# Shaping a minibinder for a chalcone isomerase family protein

A tryptophan projects from a strand of the target, a chalcone isomerase family protein from Bowmanella denitrificans, near a helix rich in glutamates. A 75-residue minibinder lies across this site. All structures and binding outcomes here are computed predictions, and none comes from an assay.

Target sequence: MTVKYYLVLISLLFSLSVQASPISDLKLVGQARLSLWVWDIYDSSLYTADGTYQPERFPQVLQIRYLRDIKAQELLETTAEQWQKLGLWSSQSEGWLDQLASLWPDIKRGDTLELEVKPDKTSVFYFNGEELGRIQAPDFADSFLAIWLSENTEYPKVREQLIGRVKT

Starting binder: NKEERKKKLRKLIKLYKIIIEVLKEKRIYFREQTEENKGTEEGKKYKSKYIRTKIIERFFKEEYEELKAELKELQ

Here is the predicted structure of the unmutated complex.
Amino acid sequence: MTVKYYLVLISLLFSLSVQASPISDLKLVGQARLSLWVWDIYDSSLYTADGTYQPERFPQVLQIRYLRDIKAQELLETTAEQWQKLGLWSSQSEGWLDQLASLWPDIKRGDTLELEVKPDKTSVFYFNGEELGRIQAPDFADSFLAIWLSENTEYPKVREQLIGRVKT
Amino acid sequence: NKEERKKKLRKLIKLYKIIIEVLKEKRIYFREQTEENKGTEEGKKYKSKYIRTKIIERFFKEEYEELKAELKELQ
Repeated sequence: MTVKYYLVLISLLFSLSVQASPISDLKLVGQARLSLWVWDIYDSSLYTADGTYQPERFPQVLQIRYLRDIKAQELLETTAEQWQKLGLWSSQSEGWLDQLASLWPDIKRGDTLELEVKPDKTSVFYFNGEELGRIQAPDFADSFLAIWLSENTEYPKVREQLIGRVKT
Repeated sequence: NKEERKKKLRKLIKLYKIIIEVLKEKRIYFREQTEENKGTEEGKKYKSKYIRTKIIERFFKEEYEELKAELKELQ
């Protein structure tokens, strides 16, 4: 009776101690839902060290919890579309899309995709809490975050909610 | 109540089939216009429409399959 209970407890504690997250030491800045016509696509959350947003103050984590299935190809196509709309398309963009294509899986409803931009502006992607890979390019971090956080974003209400200017 | 739900499902399935066919036609048209206007601002606008129509078409197809599955379970 005694040894079996200790082994179960040790296993449980070991399992709980492995759940590292990019947001574990960060504070929520704001949250927003993105919709396409009548469908809610995802809930997004922005995290920073002190719970406030400033454009060039890192780390920042953008967490996206999907409310529908989204194919990896759709993630890539909409990223390219948004960069072109923002005037951010450059000679580097195809290379970044190739890297994202190697990282991003198909998304199922309930999955979480997170971008952590570190103080050195390295971008780290996590899928359901597990690291997918890294892009060490400050221009990538700027271009990707701009989709949500640029003053010229297609989604100004989402931006205002994410940066904490509008309570949700 | 079960027969009323079946009747509603049959109407929805018919409507979704029509919507999906219209979206397919629009998706093909937008893809063609994207290629014909490649490298222009108009081409970029058609590309955006193509991408969004393709995603919306897929969402309707998924819901259509769910409606058919529900109807099959009620029969």

Each variant is built on, and compared with, the best design so far, called the incumbent. Every substitution falls in the binder's second helix.

## The glutamate-rich helix and the tryptophan patch

Problem: Binder Lys47 has no steady contact with the target. Predict the consequence of Lys47Tyr for target engagement.

Solution: Probably stronger engagement. The tyrosine rests against target Glu81, likely adding buried surface where the flexible lysine offered little. This variant becomes the incumbent.

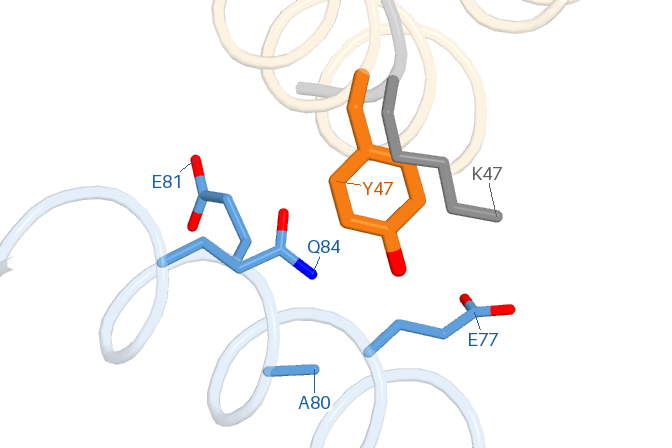
Lys47Tyr near target Glu77, Glu81 and Gln84, with the old side chain gray, the new one orange and target residues blue. Dashes in these pictures mark polar contacts in a single prediction; the text follows the consensus of the predictions, so the two can differ.

Problem: Binder Glu63 lies against target Trp39, hydrogen-bonds to it and forms a salt bridge with Arg68. How would you describe the impact of Glu63Asp on predicted binding?

Solution: Negligible, most likely. Aspartate gives up the packing but keeps both polar links, suggesting that the carboxylate matters more than its reach. Glu63 stays.

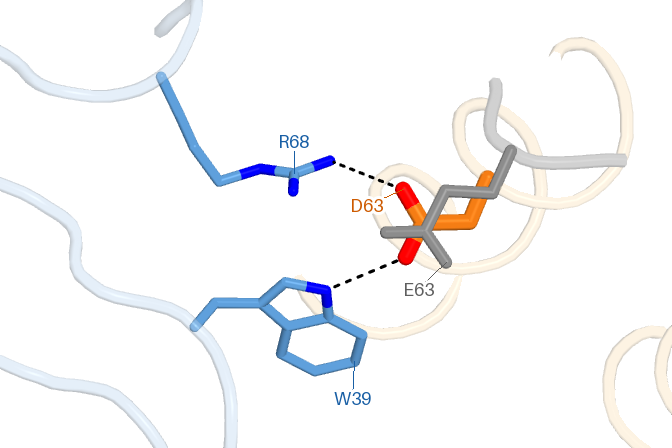
Glu63Asp beside target Trp39 and Arg68.

Problem: Binder Ile51 touches target Glu77, and Phe60 touches Trp37 and Trp39. Would Ile51Leu/Phe60Met help or hurt the modelled interaction?

Solution: Help, and both substitutions carry forward. Leu51 spans target Glu77 and Glu81, while Met60 touches only Trp39 and binder Glu62 loses its salt bridge to Arg68. Leucine's wider coverage may explain the gain, though neither substitution is tried alone.

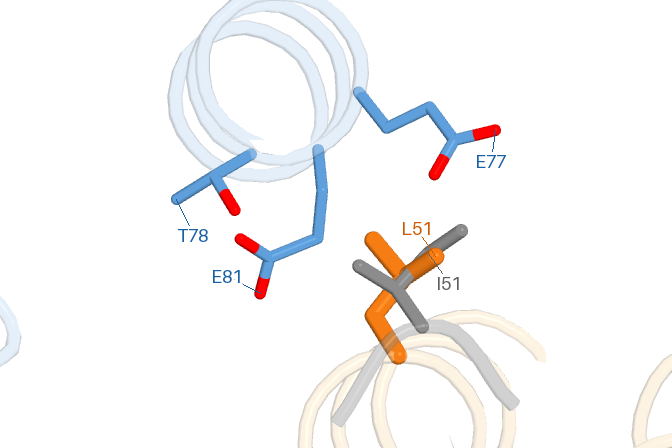
Ile51Leu with target Glu77, Thr78 and Glu81.

Problem: Binder Ile56 sits against target Leu36, Trp37 and Trp39, and Phe59 against Trp39, Ile41, Arg68 and Ile70. Is Ile56Met/Phe59Leu predicted to bind more strongly or weakly than the incumbent?

Solution: Neither, about on par, so the incumbent stays. Met56 keeps the same partners, but Leu59 retains only Trp39, and binder Glu63 loses its salt bridge. New contacts from binder Ile19 and Met60 to target Trp37 may compensate.

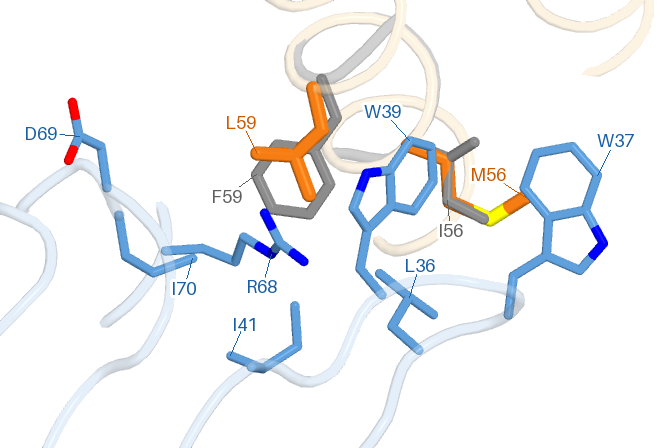
Ile56Met/Phe59Leu among target Leu36, Trp37, Trp39, Ile41, Arg68 and Ile70.

## Charged partners and the middle of the interface

Problem: Binder Lys54 forms a salt bridge with target Glu77, while Glu62 only grazes Arg68. What is the expected consequence of Lys54Tyr/Glu62Ile for engagement?

Solution: Probably much weaker engagement, and the variant is dropped. Tyr54 leans on target Glu74, and Ile62 finds no lasting partner. Losing the charge pair with Glu77 is a plausible cause, but position 62 may contribute too.

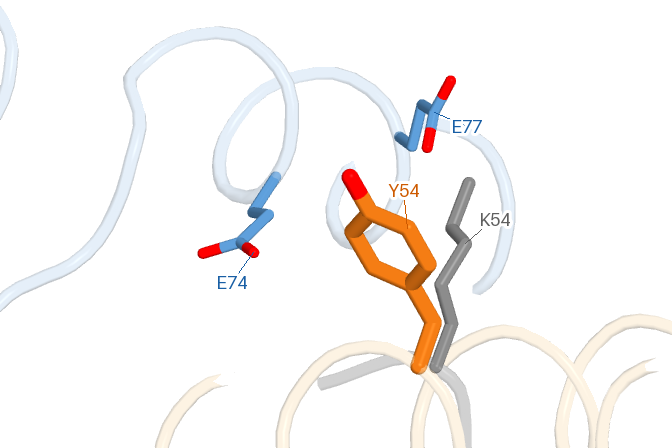
Lys54Tyr near target Glu74 and Glu77.

Problem: Binder Glu62 is at the fringe of target Arg68, while Glu63 holds both Arg68 and Trp39. How would you describe the predicted impact of Glu62Thr/Glu63Gln?

Solution: Strongly negative, most likely, so both glutamates remain. Thr62 just brushes target Glu74, and Gln63 scarcely reaches Trp39. Since aspartate is tolerated at 63, removing negative charge near Arg68 probably matters.

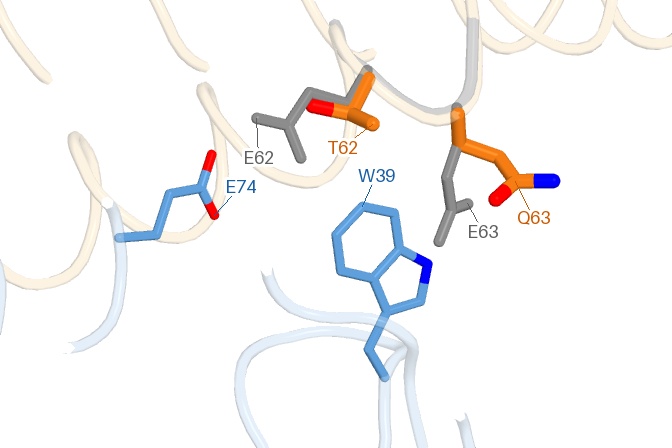
Glu62Thr/Glu63Gln near target Trp39 and Glu74, with the incumbent overlaid on the new pose.

Problem: Binder Arg52 pairs with target Glu81 and Glu154, hydrogen-bonds to Tyr155 and touches Leu36. Arg58 pairs with target Glu74, hydrogen-bonds to the Asp69 backbone and touches Lys71. Would Arg52Tyr/Arg58Tyr help or hurt the modelled interaction?

Solution: Hurt, badly, and the arginines stay. The tyrosines hydrogen-bond to the backbone of target Trp37 and Lys71, respectively, but the arginines' salt bridges vanish, and binder Tyr47 and Ser48 slip off Glu81. Neutral rings seem poor replacements among these acidic residues.

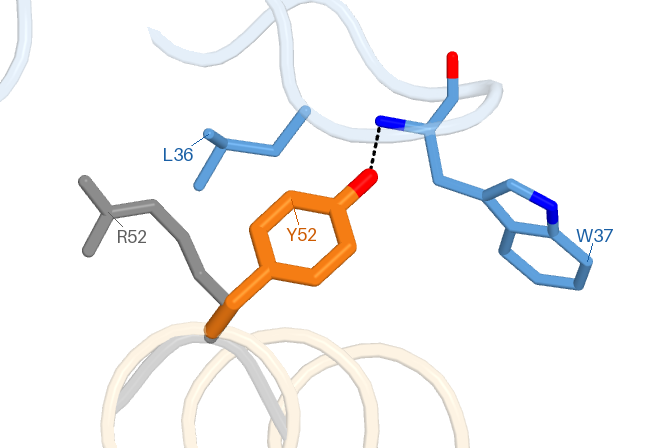
Arg52Tyr near target Leu36 and Trp37, with the incumbent overlaid on the new pose.

Problem: Binder Ile55 nestles against target Leu36 and Glu74, and Ile56 against Leu36 and both tryptophans. Is Ile55Asn/Ile56Leu a stronger or weaker predicted binder than the incumbent?

Solution: Far weaker, and it is discarded. The complex cannot be modelled reliably, so no new contacts can be read. A polar asparagine facing Leu36 is chemically the likelier problem, but that remains a guess.

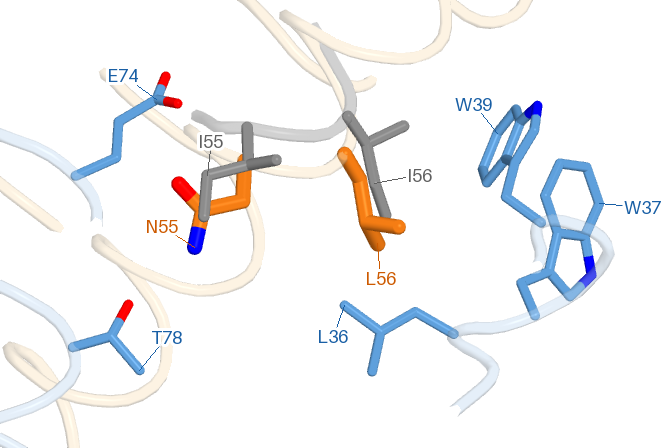
Ile55Asn/Ile56Leu with target Leu36, Trp37, Trp39, Glu74 and Thr78.

Problem: Binder Arg58 links to target Asp69, Lys71 and Glu74, and Glu63 to Trp39 and Arg68. Predict what Arg58Met/Glu63Tyr does to engagement.

Solution: Probably far weaker engagement, and neither substitution is kept. The binder's placement becomes too uncertain to interpret. Neither new side chain can form a salt bridge, which may leave this end of the helix poorly anchored.

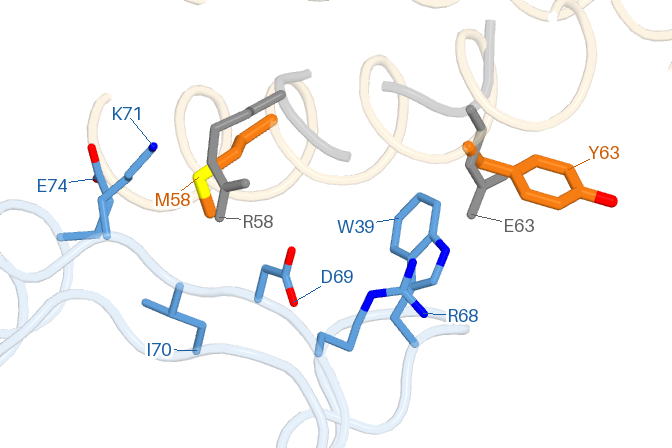
Arg58Met/Glu63Tyr around target Trp39, Arg68, Asp69, Lys71 and Glu74.

Problem: Binder Arg52 bridges target Glu81 and Glu154, and Glu63 bridges Arg68. What impact do you expect Arg52Glu/Glu63Ser to have on binding?

Solution: Very negative, most likely, so the incumbent stands. Glu52 keeps only target Leu36, and Ser63 hardly reaches Trp39 or Arg68. Binder Glu62 takes over the salt bridge to Arg68, apparently too little to offset the lost links and an acid placed near other acids.

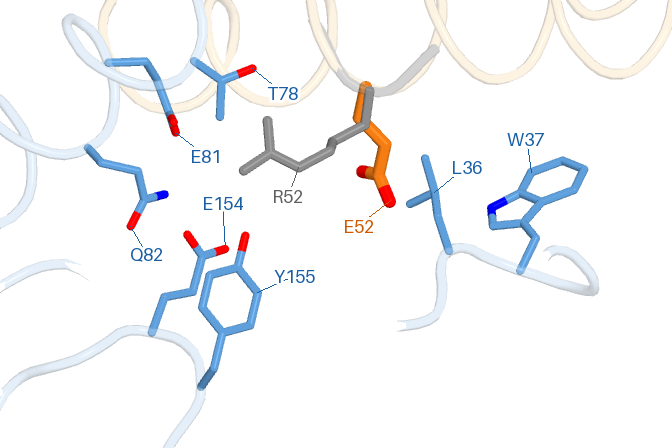
Arg52Glu with target Leu36, Glu81, Glu154 and Tyr155.

Problem: Binder Lys44 hydrogen-bonds to the backbone of target Gln84, Arg52 engages Glu81, Glu154 and Tyr155, and Ile55 touches Leu36 and Glu74. Would Lys44Arg/Arg52Ala/Ile55Tyr help or hurt in the model?

Solution: Hurt, by a wide margin, and all are dropped. Arg44 rests on target Gln84, Ala52 touches only Leu36, and Tyr55 leaves Leu36 to hydrogen-bond with Glu77 and the Glu74 backbone. Losing Arg52's polar network is a likely cause, though the substitutions cannot be separated.

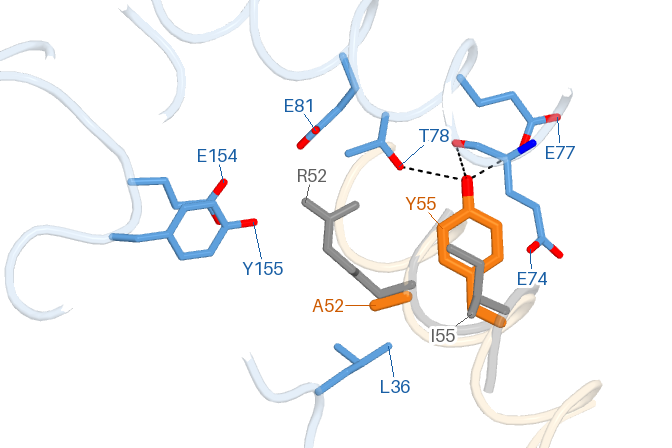
Arg52Ala/Ile55Tyr among target Leu36, Glu74, Glu77, Glu81, Glu154 and Tyr155.

## Around Glu81, Lys85 and Trp37

Problem: Binder Lys44 bonds to the target Gln84 backbone, Lys54 pairs with Glu77, and Ile56 covers Leu36, Trp37 and Trp39. Is Lys44Leu/Lys54Arg/Ile56Lys predicted to be stronger or weaker than the incumbent?

Solution: Stronger, and it becomes the incumbent. Leu44 lies against target Gln84 and Lys85, and binder Ser48 now packs against Lys85 too. Arg54 keeps the salt bridge, and Lys56 keeps isoleucine's partners, presumably through its long hydrocarbon stem. Extra packing around Lys85 may help, but the credit belongs to the set.

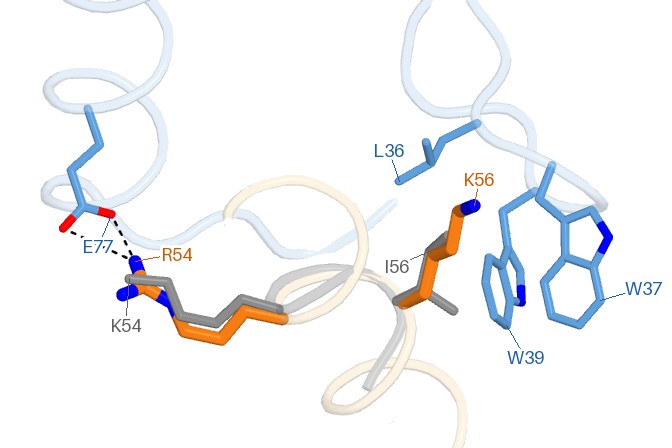
Lys54Arg/Ile56Lys with target Leu36, Trp37, Trp39 and Glu77.

Problem: Binder Tyr47 rests on target Glu81. Predict the consequence of Tyr47His for engagement.

Solution: Probably no change. Histidine covers the same glutamate, suggesting that a smaller ring can do this job. Tyr47 stays.

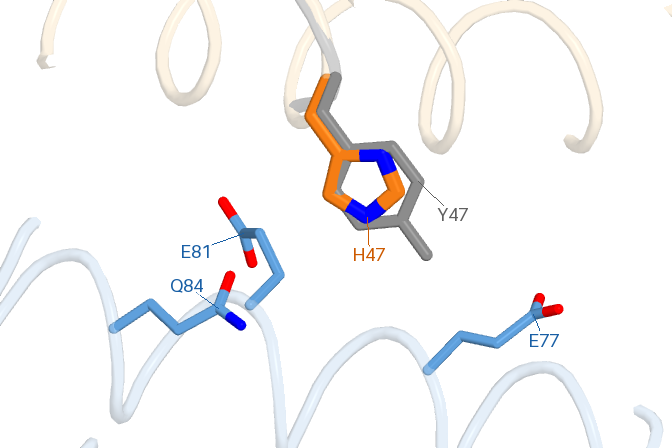
Tyr47His near target Glu77, Glu81 and Gln84.

Problem: Binder Lys56 lies across target Leu36, Trp37 and Trp39. How would you describe the predicted impact of Lys56Phe?

Solution: Negligible, most likely, so Lys56 remains. Phenylalanine touches the same residues, while binder Arg52 loses its bridge to Glu81 and Ile55 loses Leu36. The patch seems to accept varied nonpolar surfaces, with or without a charge.

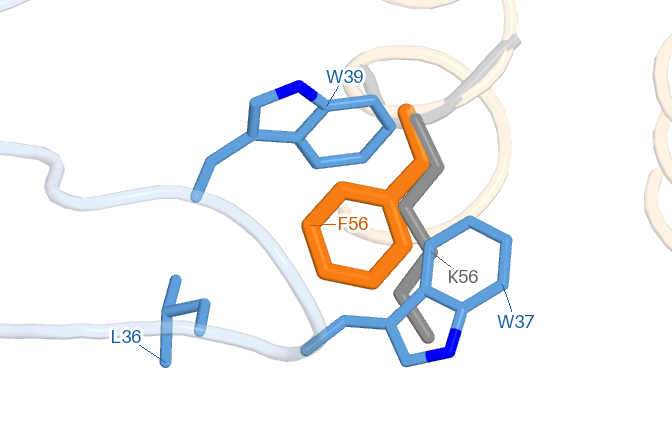
Lys56Phe against target Leu36, Trp37 and Trp39.

Problem: Binder Ser48 hydrogen-bonds to target Glu81 and Lys85, Arg54 pairs with Glu77, and Lys56 covers the tryptophan patch. Would Ser48Asp/Arg54Lys/Lys56Phe help or hurt the modelled interaction?

Solution: Hurt, and the variant is set aside. Asp48 gains a salt bridge to target Lys85 but sits near the negative Glu81 and Glu154, and binder Arg52 loses Glu81 and Leu36. Since Lys54 keeps its bridge and Phe56 alone makes little difference, repulsion at 48 is the leading suspect.

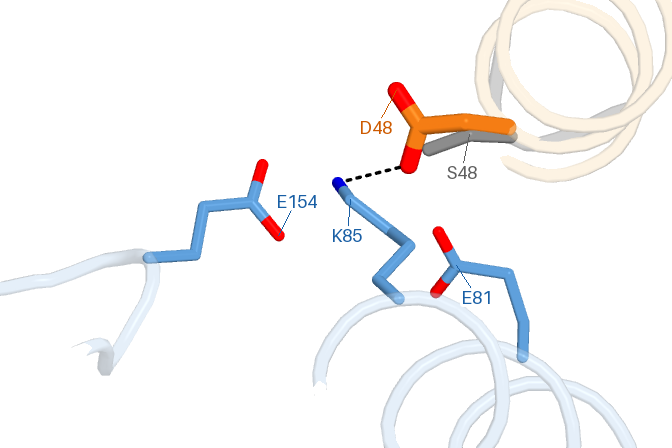
Ser48Asp among target Glu81, Lys85 and Glu154.

Problem: Binder Tyr47 touches target Glu81, and Glu62 grazes Arg68. Is Tyr47Phe/Glu62Pro a stronger or weaker predicted binder than the incumbent?

Solution: Weaker, so it is not kept. Phe47 still covers Glu81, Pro62 has no stable target contact, and binder Ser48 loses its packing against Lys85. The contacts explain little here, but proline may distort the helix just before Glu63.

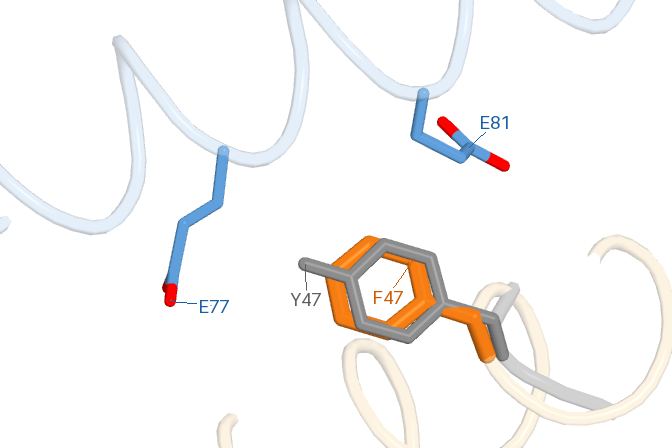
Tyr47Phe beside target Glu77 and Glu81.

## What the target wants from a binder

The best design combines Lys44Leu/Lys47Tyr/Ile51Leu/Lys54Arg/Ile56Lys/Phe60Met. Its interface is confidently modelled, and its predicted binding is far better than the starting binder's.

Final binder: NKEERKKKLRKLIKLYKIIIEVLKEKRIYFREQTEENKGTEEGLKYYSKYLRTRIKERFMKEEYEELKAELKELQ

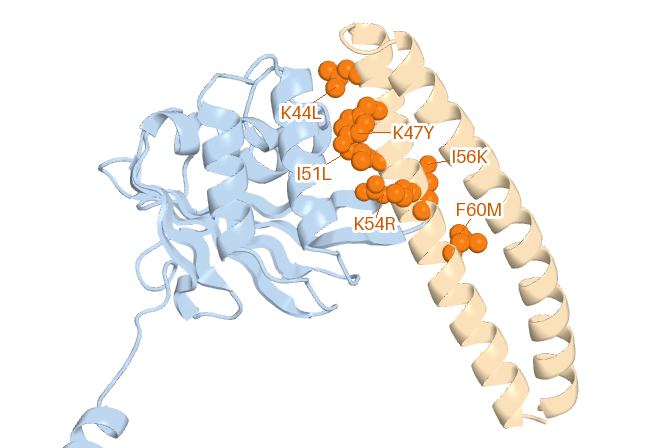
The whole final complex, with the target pale blue, the binder pale orange and side chains that differ from the start as orange spheres.

The predictions favor charges that complement the target: binder Arg52 facing Glu81 and Glu154, lysine or arginine at 54 facing Glu77, Arg58 facing Glu74, and glutamate or aspartate at 63 facing Arg68 and Trp39. Along the target helix, they favor a tyrosine or histidine ring at binder position 47 and a small, neutral serine at 48, with leucines at 44 and 51 each arriving in an improved combination.

Against target Leu36 and the tryptophans, they favor nonpolar surface from binder Ile55, Phe59 and Met60. Position 56 is permissive, accepting isoleucine, lysine or phenylalanine, and Leu59 is tolerated alongside Met56.

The predictions argue against removing the complementary charges, placing an acid at 48 or 52, or putting asparagine or tyrosine at 55. Every variant replacing binder Glu62 also fares worse, despite its slight contact. These warnings all come from combined substitutions, so the blame on any single position is an inference.